Changing a minibinder against a bacterial maturase domain

The target is a bacterial group II intron maturase-specific domain-containing protein.

Target sequence: MSTIPHEKFRNFKASLVQELSGNYSANKIDFVESLNRKLAGWSNFYQFTDYTAMIYWKLDHIVFWRLGHWLARKYRTSIKVLMREWYRRPTSDQAKTWLLFGRSGRGKLCGVALRRLVSSRKKPFRWRNPAVNSYLNRDDQRSTITSRYRDVAMAMSHS

Starting binder: GAEEVFEELIRALNSGNPSVMMSAFRRAHDYFEDFFALSATNDEIGDSEANEYFEMFIKLSEELFEKIDEAEEEEEEED

Nothing here was measured in a lab: the structures and the effect of every change are computed predictions.

What happens when the binder takes M22F, N42L, D43P and I58W together? Predicted binding is reduced. F22 keeps methionine's contacts with the target's M54, W57 and K58, and W58 reaches beyond the target's W65 to R66 and H69. However, binder residues S39, A40 and A50 stop packing against the target's K80. That loss may outweigh the added contact, though no single change can be blamed.

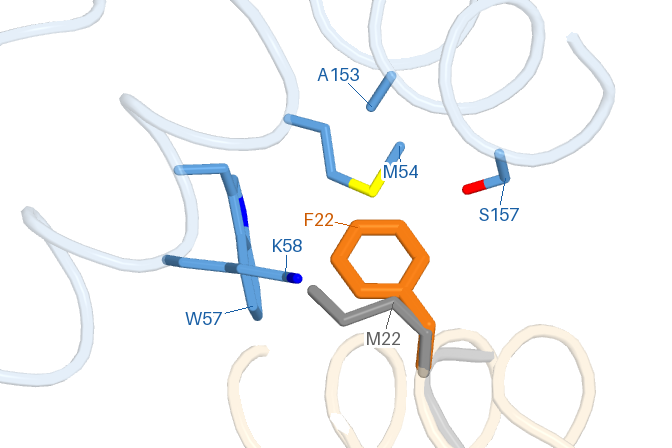
M22F near target M54, W57 and K58, with the old binder overlaid on the new pose, the old side chain gray, the new one orange and target residues blue. Throughout, dashed lines are the polar contacts of just the one model drawn; the description keeps to bonds found in a majority of the models.

How does the starting design fare with H29L, N42Y, D47Y and E73T? It is a far poorer predicted binder, with no reliable placement on the target. Leucine cannot make H29's hydrogen bonds to target H61 and W65, and threonine cannot make E73's salt bridge to target R10. Either loss could matter, as could the two bulky tyrosines.

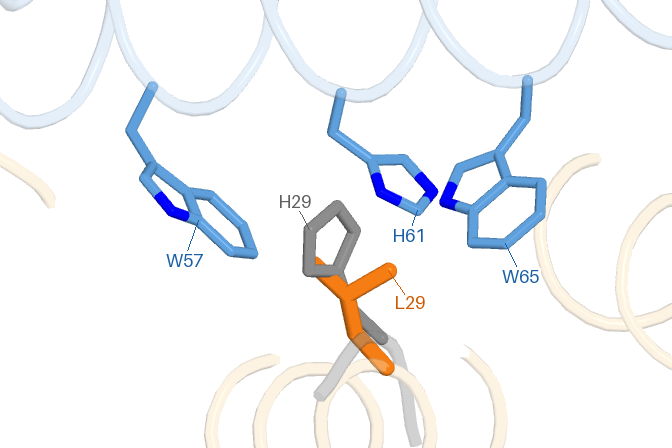
H29L near target W57, H61 and W65, with the variant overlaid on the earlier pose.

What does D69K do alone? Predicted affinity is lower. D69, on the binder's third helix, forms salt bridges with the target's K13 and K58 and contacts its H6. Lysine gives these up and only rests against target R10. A positive charge probably suits this basic patch poorly.

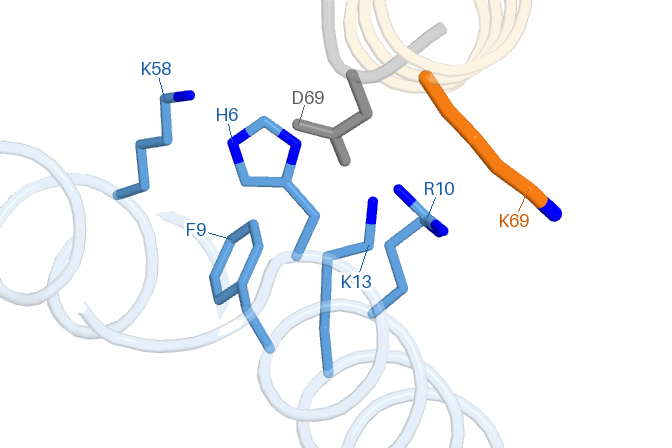
D69K with target H6, F9, R10, K13 and K58.

And H29F, on the binder's second helix? The variant comes out far behind in the prediction. Phenylalanine still packs against target H61 and W65 and trades W57 for F64, but it cannot form histidine's hydrogen bonds. An aromatic ring alone is evidently not enough, and the site may prefer a side chain with polar groups.

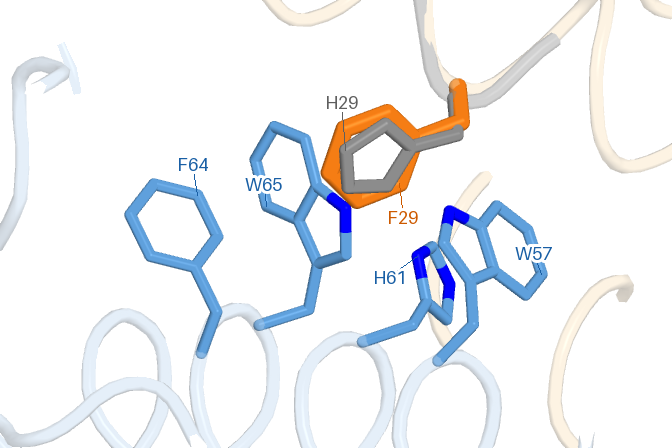
H29F with target W57, H61, F64 and W65.

Does G46A, in the binder's loop between those helices, make a difference? Predicted binding is essentially unchanged. Glycine and alanine both only graze the target's K80, so the added methyl group has little to do. New contacts elsewhere, including a hydrogen bond from binder D47 to target S78, bring no clear gain, and the starting design stays.

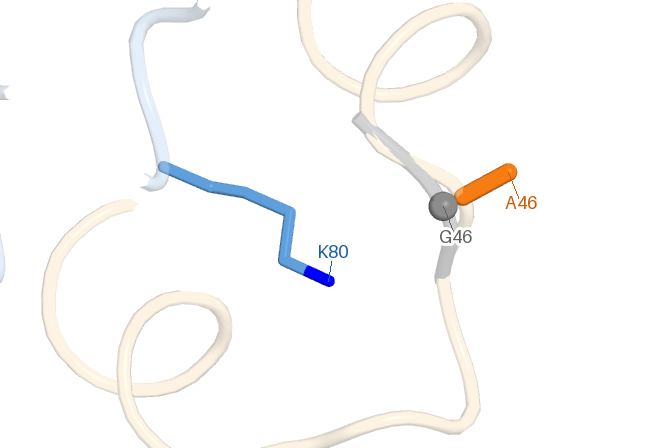
G46A beside target K80.

What follows from E33K, a charge reversal on the second helix? Predicted binding is improved, and this becomes the working design. Glutamate has a hydrogen bond to target Y87 and a salt bridge to target R116. Lysine loses both, keeps the packing on W65 and Y87, and adds the target's F64. Its long carbon chain may lie well against these rings, but the contacts do not fully explain the gain.

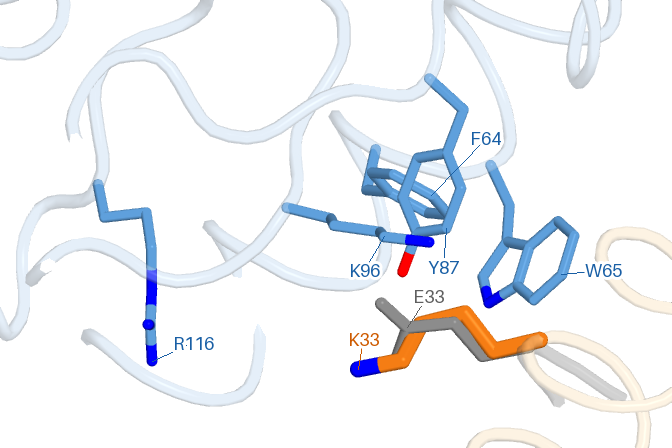
E33K with target F64, W65, Y87, K96 and R116.

What about A37E, one helical turn along? The prediction stays about level. Glutamate keeps alanine's contact with target Y87 and adds a salt bridge to target K96. Charge pairs exposed to water often contribute little, which may be the case here. The working design keeps A37.

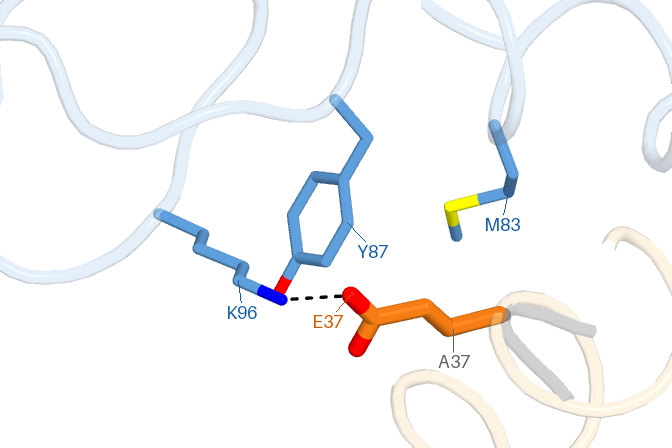
A37E with target M83, Y87 and K96.

How do F32L, A40M, E55Q and I58V act together? The result is expected to be a much weaker binder. A40 sits against the target's K80, M83 and R84, with a backbone hydrogen bond to R84, whereas M40 holds no lasting contact. Q55 loses the hydrogen bond to target H69, and V58 no longer reaches target W65, though L32 still does. Methionine may be too large for its spot, but the effects cannot be separated.

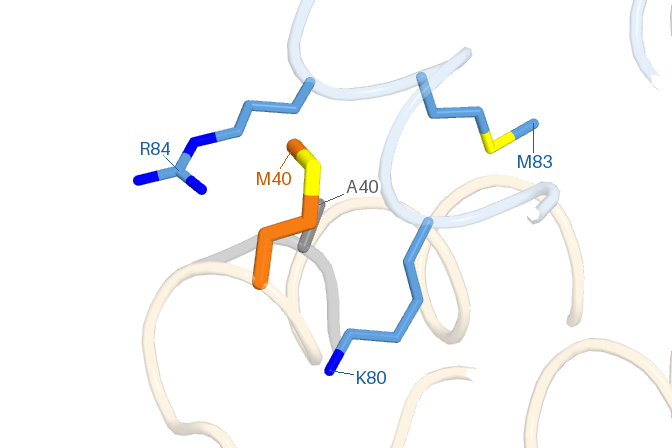
A40M with target K80, M83 and R84.

What is the effect of F65V on the binder's third helix? Predicted affinity holds about steady. Valine retains phenylalanine's packing on target K58 and I62 and also touches F9 and K13, while binder D69 loses its salt bridge to K13. A large ring seems unnecessary here, but with no gain the working design keeps F65.

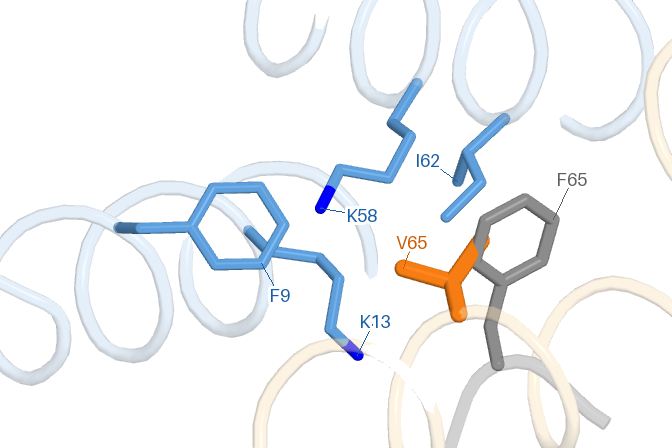
F65V with target F9, K13, K58 and I62.

Where do F32S, K33Y, A40P and A50V lead? Predicted binding is sharply reduced, and the binder shifts on the target. S32 leaves target W65 for a hydrogen bond to Y149, P40 loses alanine's contacts, and binder F36 comes off target M83. Y33 and V50 still touch the target. Removing a ring and putting proline in a helix are both plausible causes, and new contacts from the binder's F6 and L9 do not compensate.

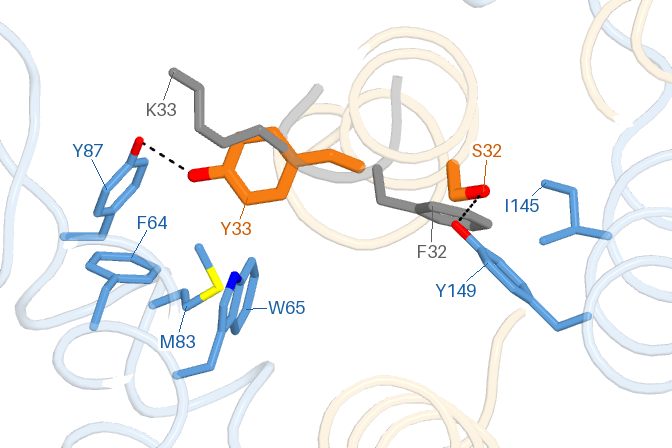
K33Y and F32S near target W65, Y87 and Y149, with the old binder overlaid on the new pose.

What if the working design takes K33E, E55V, F57I and E62L? It falls far behind in the prediction and has no dependable pose. Besides undoing the earlier gain at position 33, these changes remove the acids that pair with target H69 and R66 and the ring that rests on target W65. Those partners may need more than aliphatic side chains can offer.

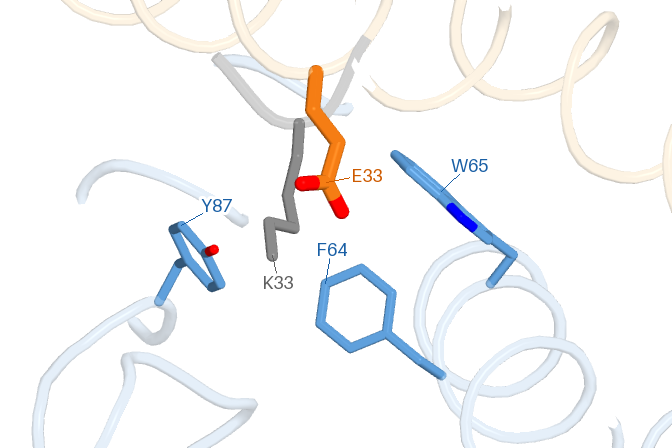
K33E near target F64, W65 and Y87, with the variant overlaid on the earlier pose.

Does N51D, early in the third helix, matter? Predicted binding barely moves. Like asparagine, aspartate packs against target S78 and hydrogen bonds to the backbone of I79. Both have an oxygen that can accept such a bond, which may explain the tie. The working design stays as it is.

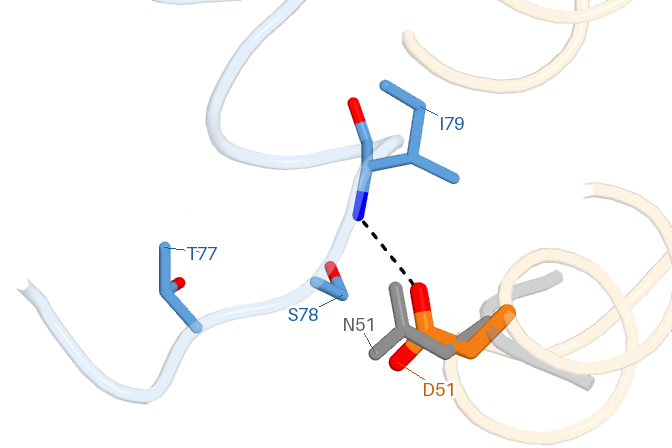
N51D with target T77, S78 and I79.

And I45V, in the loop? Predicted affinity is about the same, and the change is not kept. This binder residue hydrogen bonds to target K80 through its backbone, which valine does too, so trimming one carbon probably costs little.

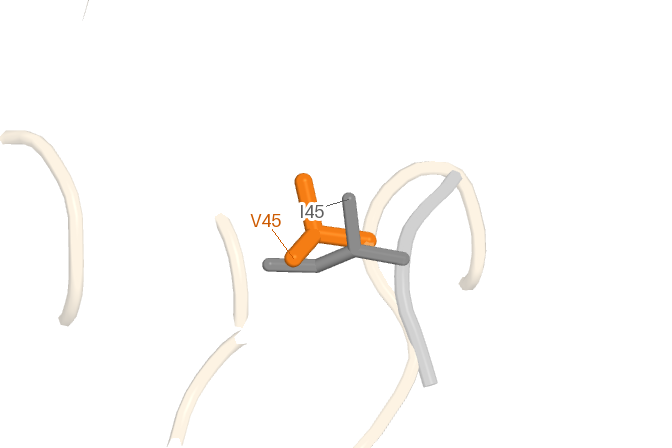
I45V, with no target residue close enough to be drawn.

What comes of H29V, F36Y, I45R and E55Y? The variant is a much poorer predicted binder and sits on the target differently. V29 touches target W57 and H61 but makes no hydrogen bonds. Y36 loses phenylalanine's packing on target W65, I79 and M83, R45 loses the backbone bond to K80, and Y55 loses the bond to H69. With the whole pose altered, these losses could be causes or consequences.

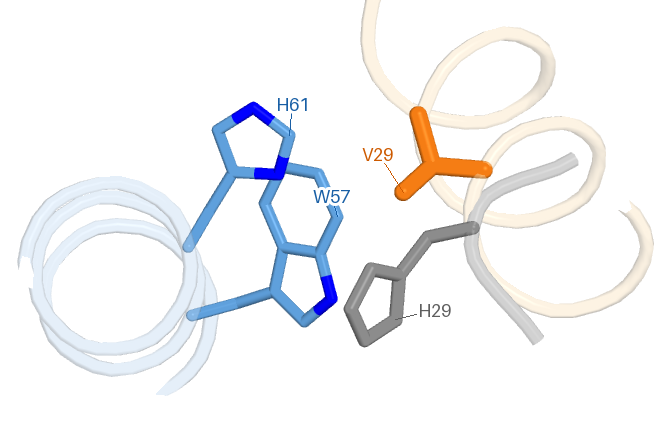
H29V near target W57 and H61, with the old binder overlaid on the new pose.

How does the combination of S39A, T41R, N42S and N51D fare? It comes out ahead in the prediction and becomes the working design, with K33 retained. A39 and S42 keep their backbone hydrogen bonds to target K80, although A39 lacks serine's packing there. R41, like threonine, makes no sustained contact, and D51 keeps asparagine's partners.

These contacts do not explain the gain. Alanine favors helices and might steady the end of the second one, but N51D alone was neutral and the other three changes are not tested singly.

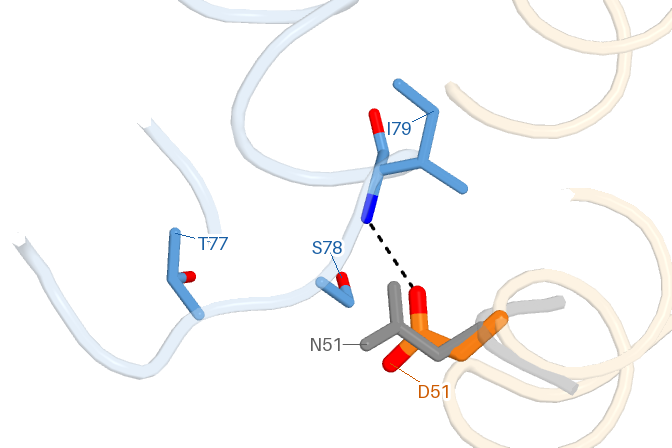
N51D with target T77, S78 and I79.

What do R26P, A40L, S42P and F54A do to this design? Predicted affinity is much lower, and no convincing complex forms. Alanine removes the F54 ring that lies against the target's W65, G68, H69 and I79. Proline replaces an arginine resting on target W57 and could distort the second helix, while L40 and P42 may disturb the fit around target K80. Any of these could contribute.

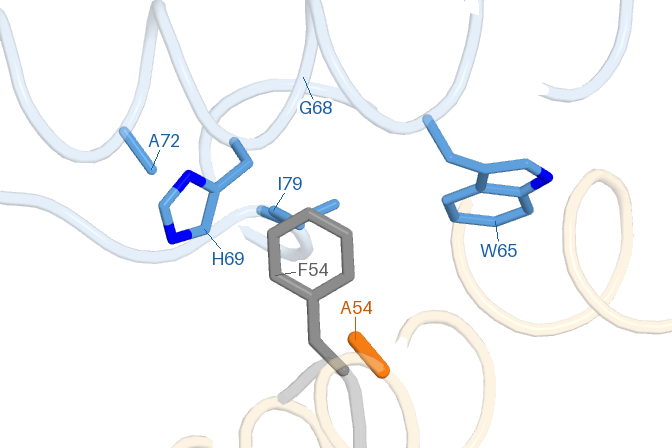
F54A with target W65, G68, H69, A72 and I79.

What about M22Q alone? It is expected to be a weaker binder. Methionine, on the second helix, packs against the target's M54, W57 and K58. Glutamine is similar in length but polar, and it only brushes M54 and K58. This patch appears to favor a hydrophobic partner.

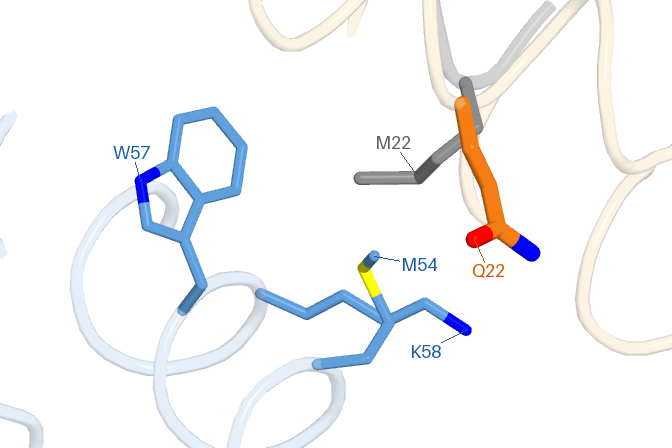
M22Q with target M54, W57 and K58.

How do H29R, K33E, G46S and F65I combine? Predicted binding is roughly unchanged, so the working design stands. R29 keeps contact with target W57, loses histidine's hydrogen bonds and lies near the like charge of target R116. E33 regains its bonds to target Y87 and R116, I65 packs on target K58, H61 and I62, and S46 hardly meets the target.

Gains and losses may cancel. In this company H29 is replaceable, so its hydrogen bonds cannot be the whole explanation for the earlier H29F result.

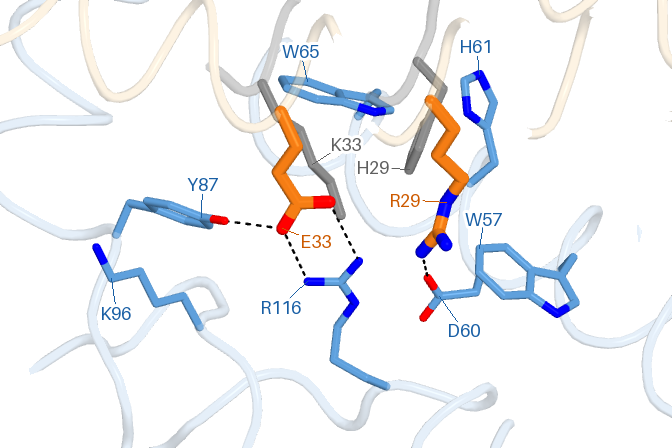
K33E and H29R with target W57, H61, W65, Y87 and R116.

What happens with S42L, D47A, E62A and E72A? Predicted binding is greatly reduced, with no trustworthy pose. The alanines remove salt bridges from binder D47 to target K80, from E62 to R66 and from E72 to K58. Losing these acids against a basic surface is a likely cause, though leucine in the loop may contribute.

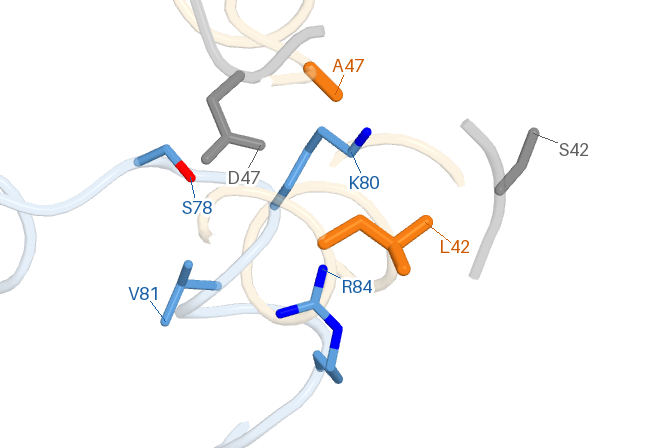
D47A and S42L near target S78, K80, V81 and R84, with the variant overlaid on the earlier pose.

The best design overall carries E33K, S39A, T41R, N42S and N51D. It has a confidently modelled interface and is a far better predicted binder than the start.

Final binder: GAEEVFEELIRALNSGNPSVMMSAFRRAHDYFKDFFALAARSDEIGDSEADEYFEMFIKLSEELFEKIDEAEEEEEEED

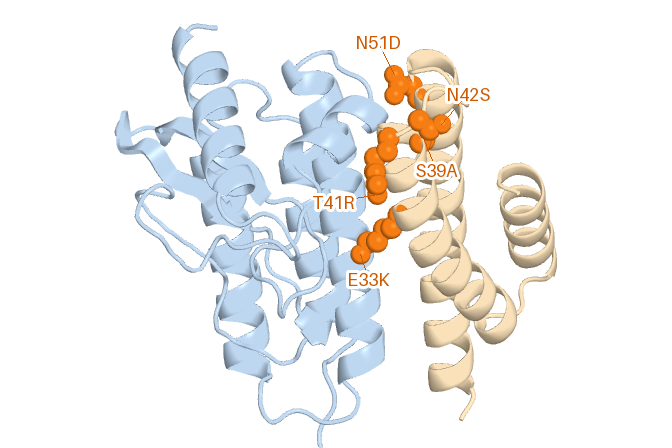
The final complex, with the target pale blue, the binder pale orange and side chains that differ from the start as orange spheres.

The predictions favor a binder that covers the target's W57, H61 and W65 with hydrophobic and aromatic side chains. Binder F25, F32, F36, F54, F57 and I58 supply this packing, though none is tested alone. Single changes favor methionine over glutamine at binder position 22, histidine over phenylalanine at 29, and lysine over glutamate at 33. Position 65 accepts a smaller hydrophobic residue, and 37, 45, 46 and 51 tolerate the single changes tried.

Around this core, the predictions favor acids facing the target's basic residues, most clearly binder D69 against K13 and K58, and probably D47, E62, E72 and E73. They also favor keeping the backbone at binder positions 39 to 45 close to target K80 and R84, with a small residue at 40. They disfavor lysine at 69 and, on the less certain evidence of combined changes, prolines in the second helix, bulk at 40, and stripping away several rings or acids at once.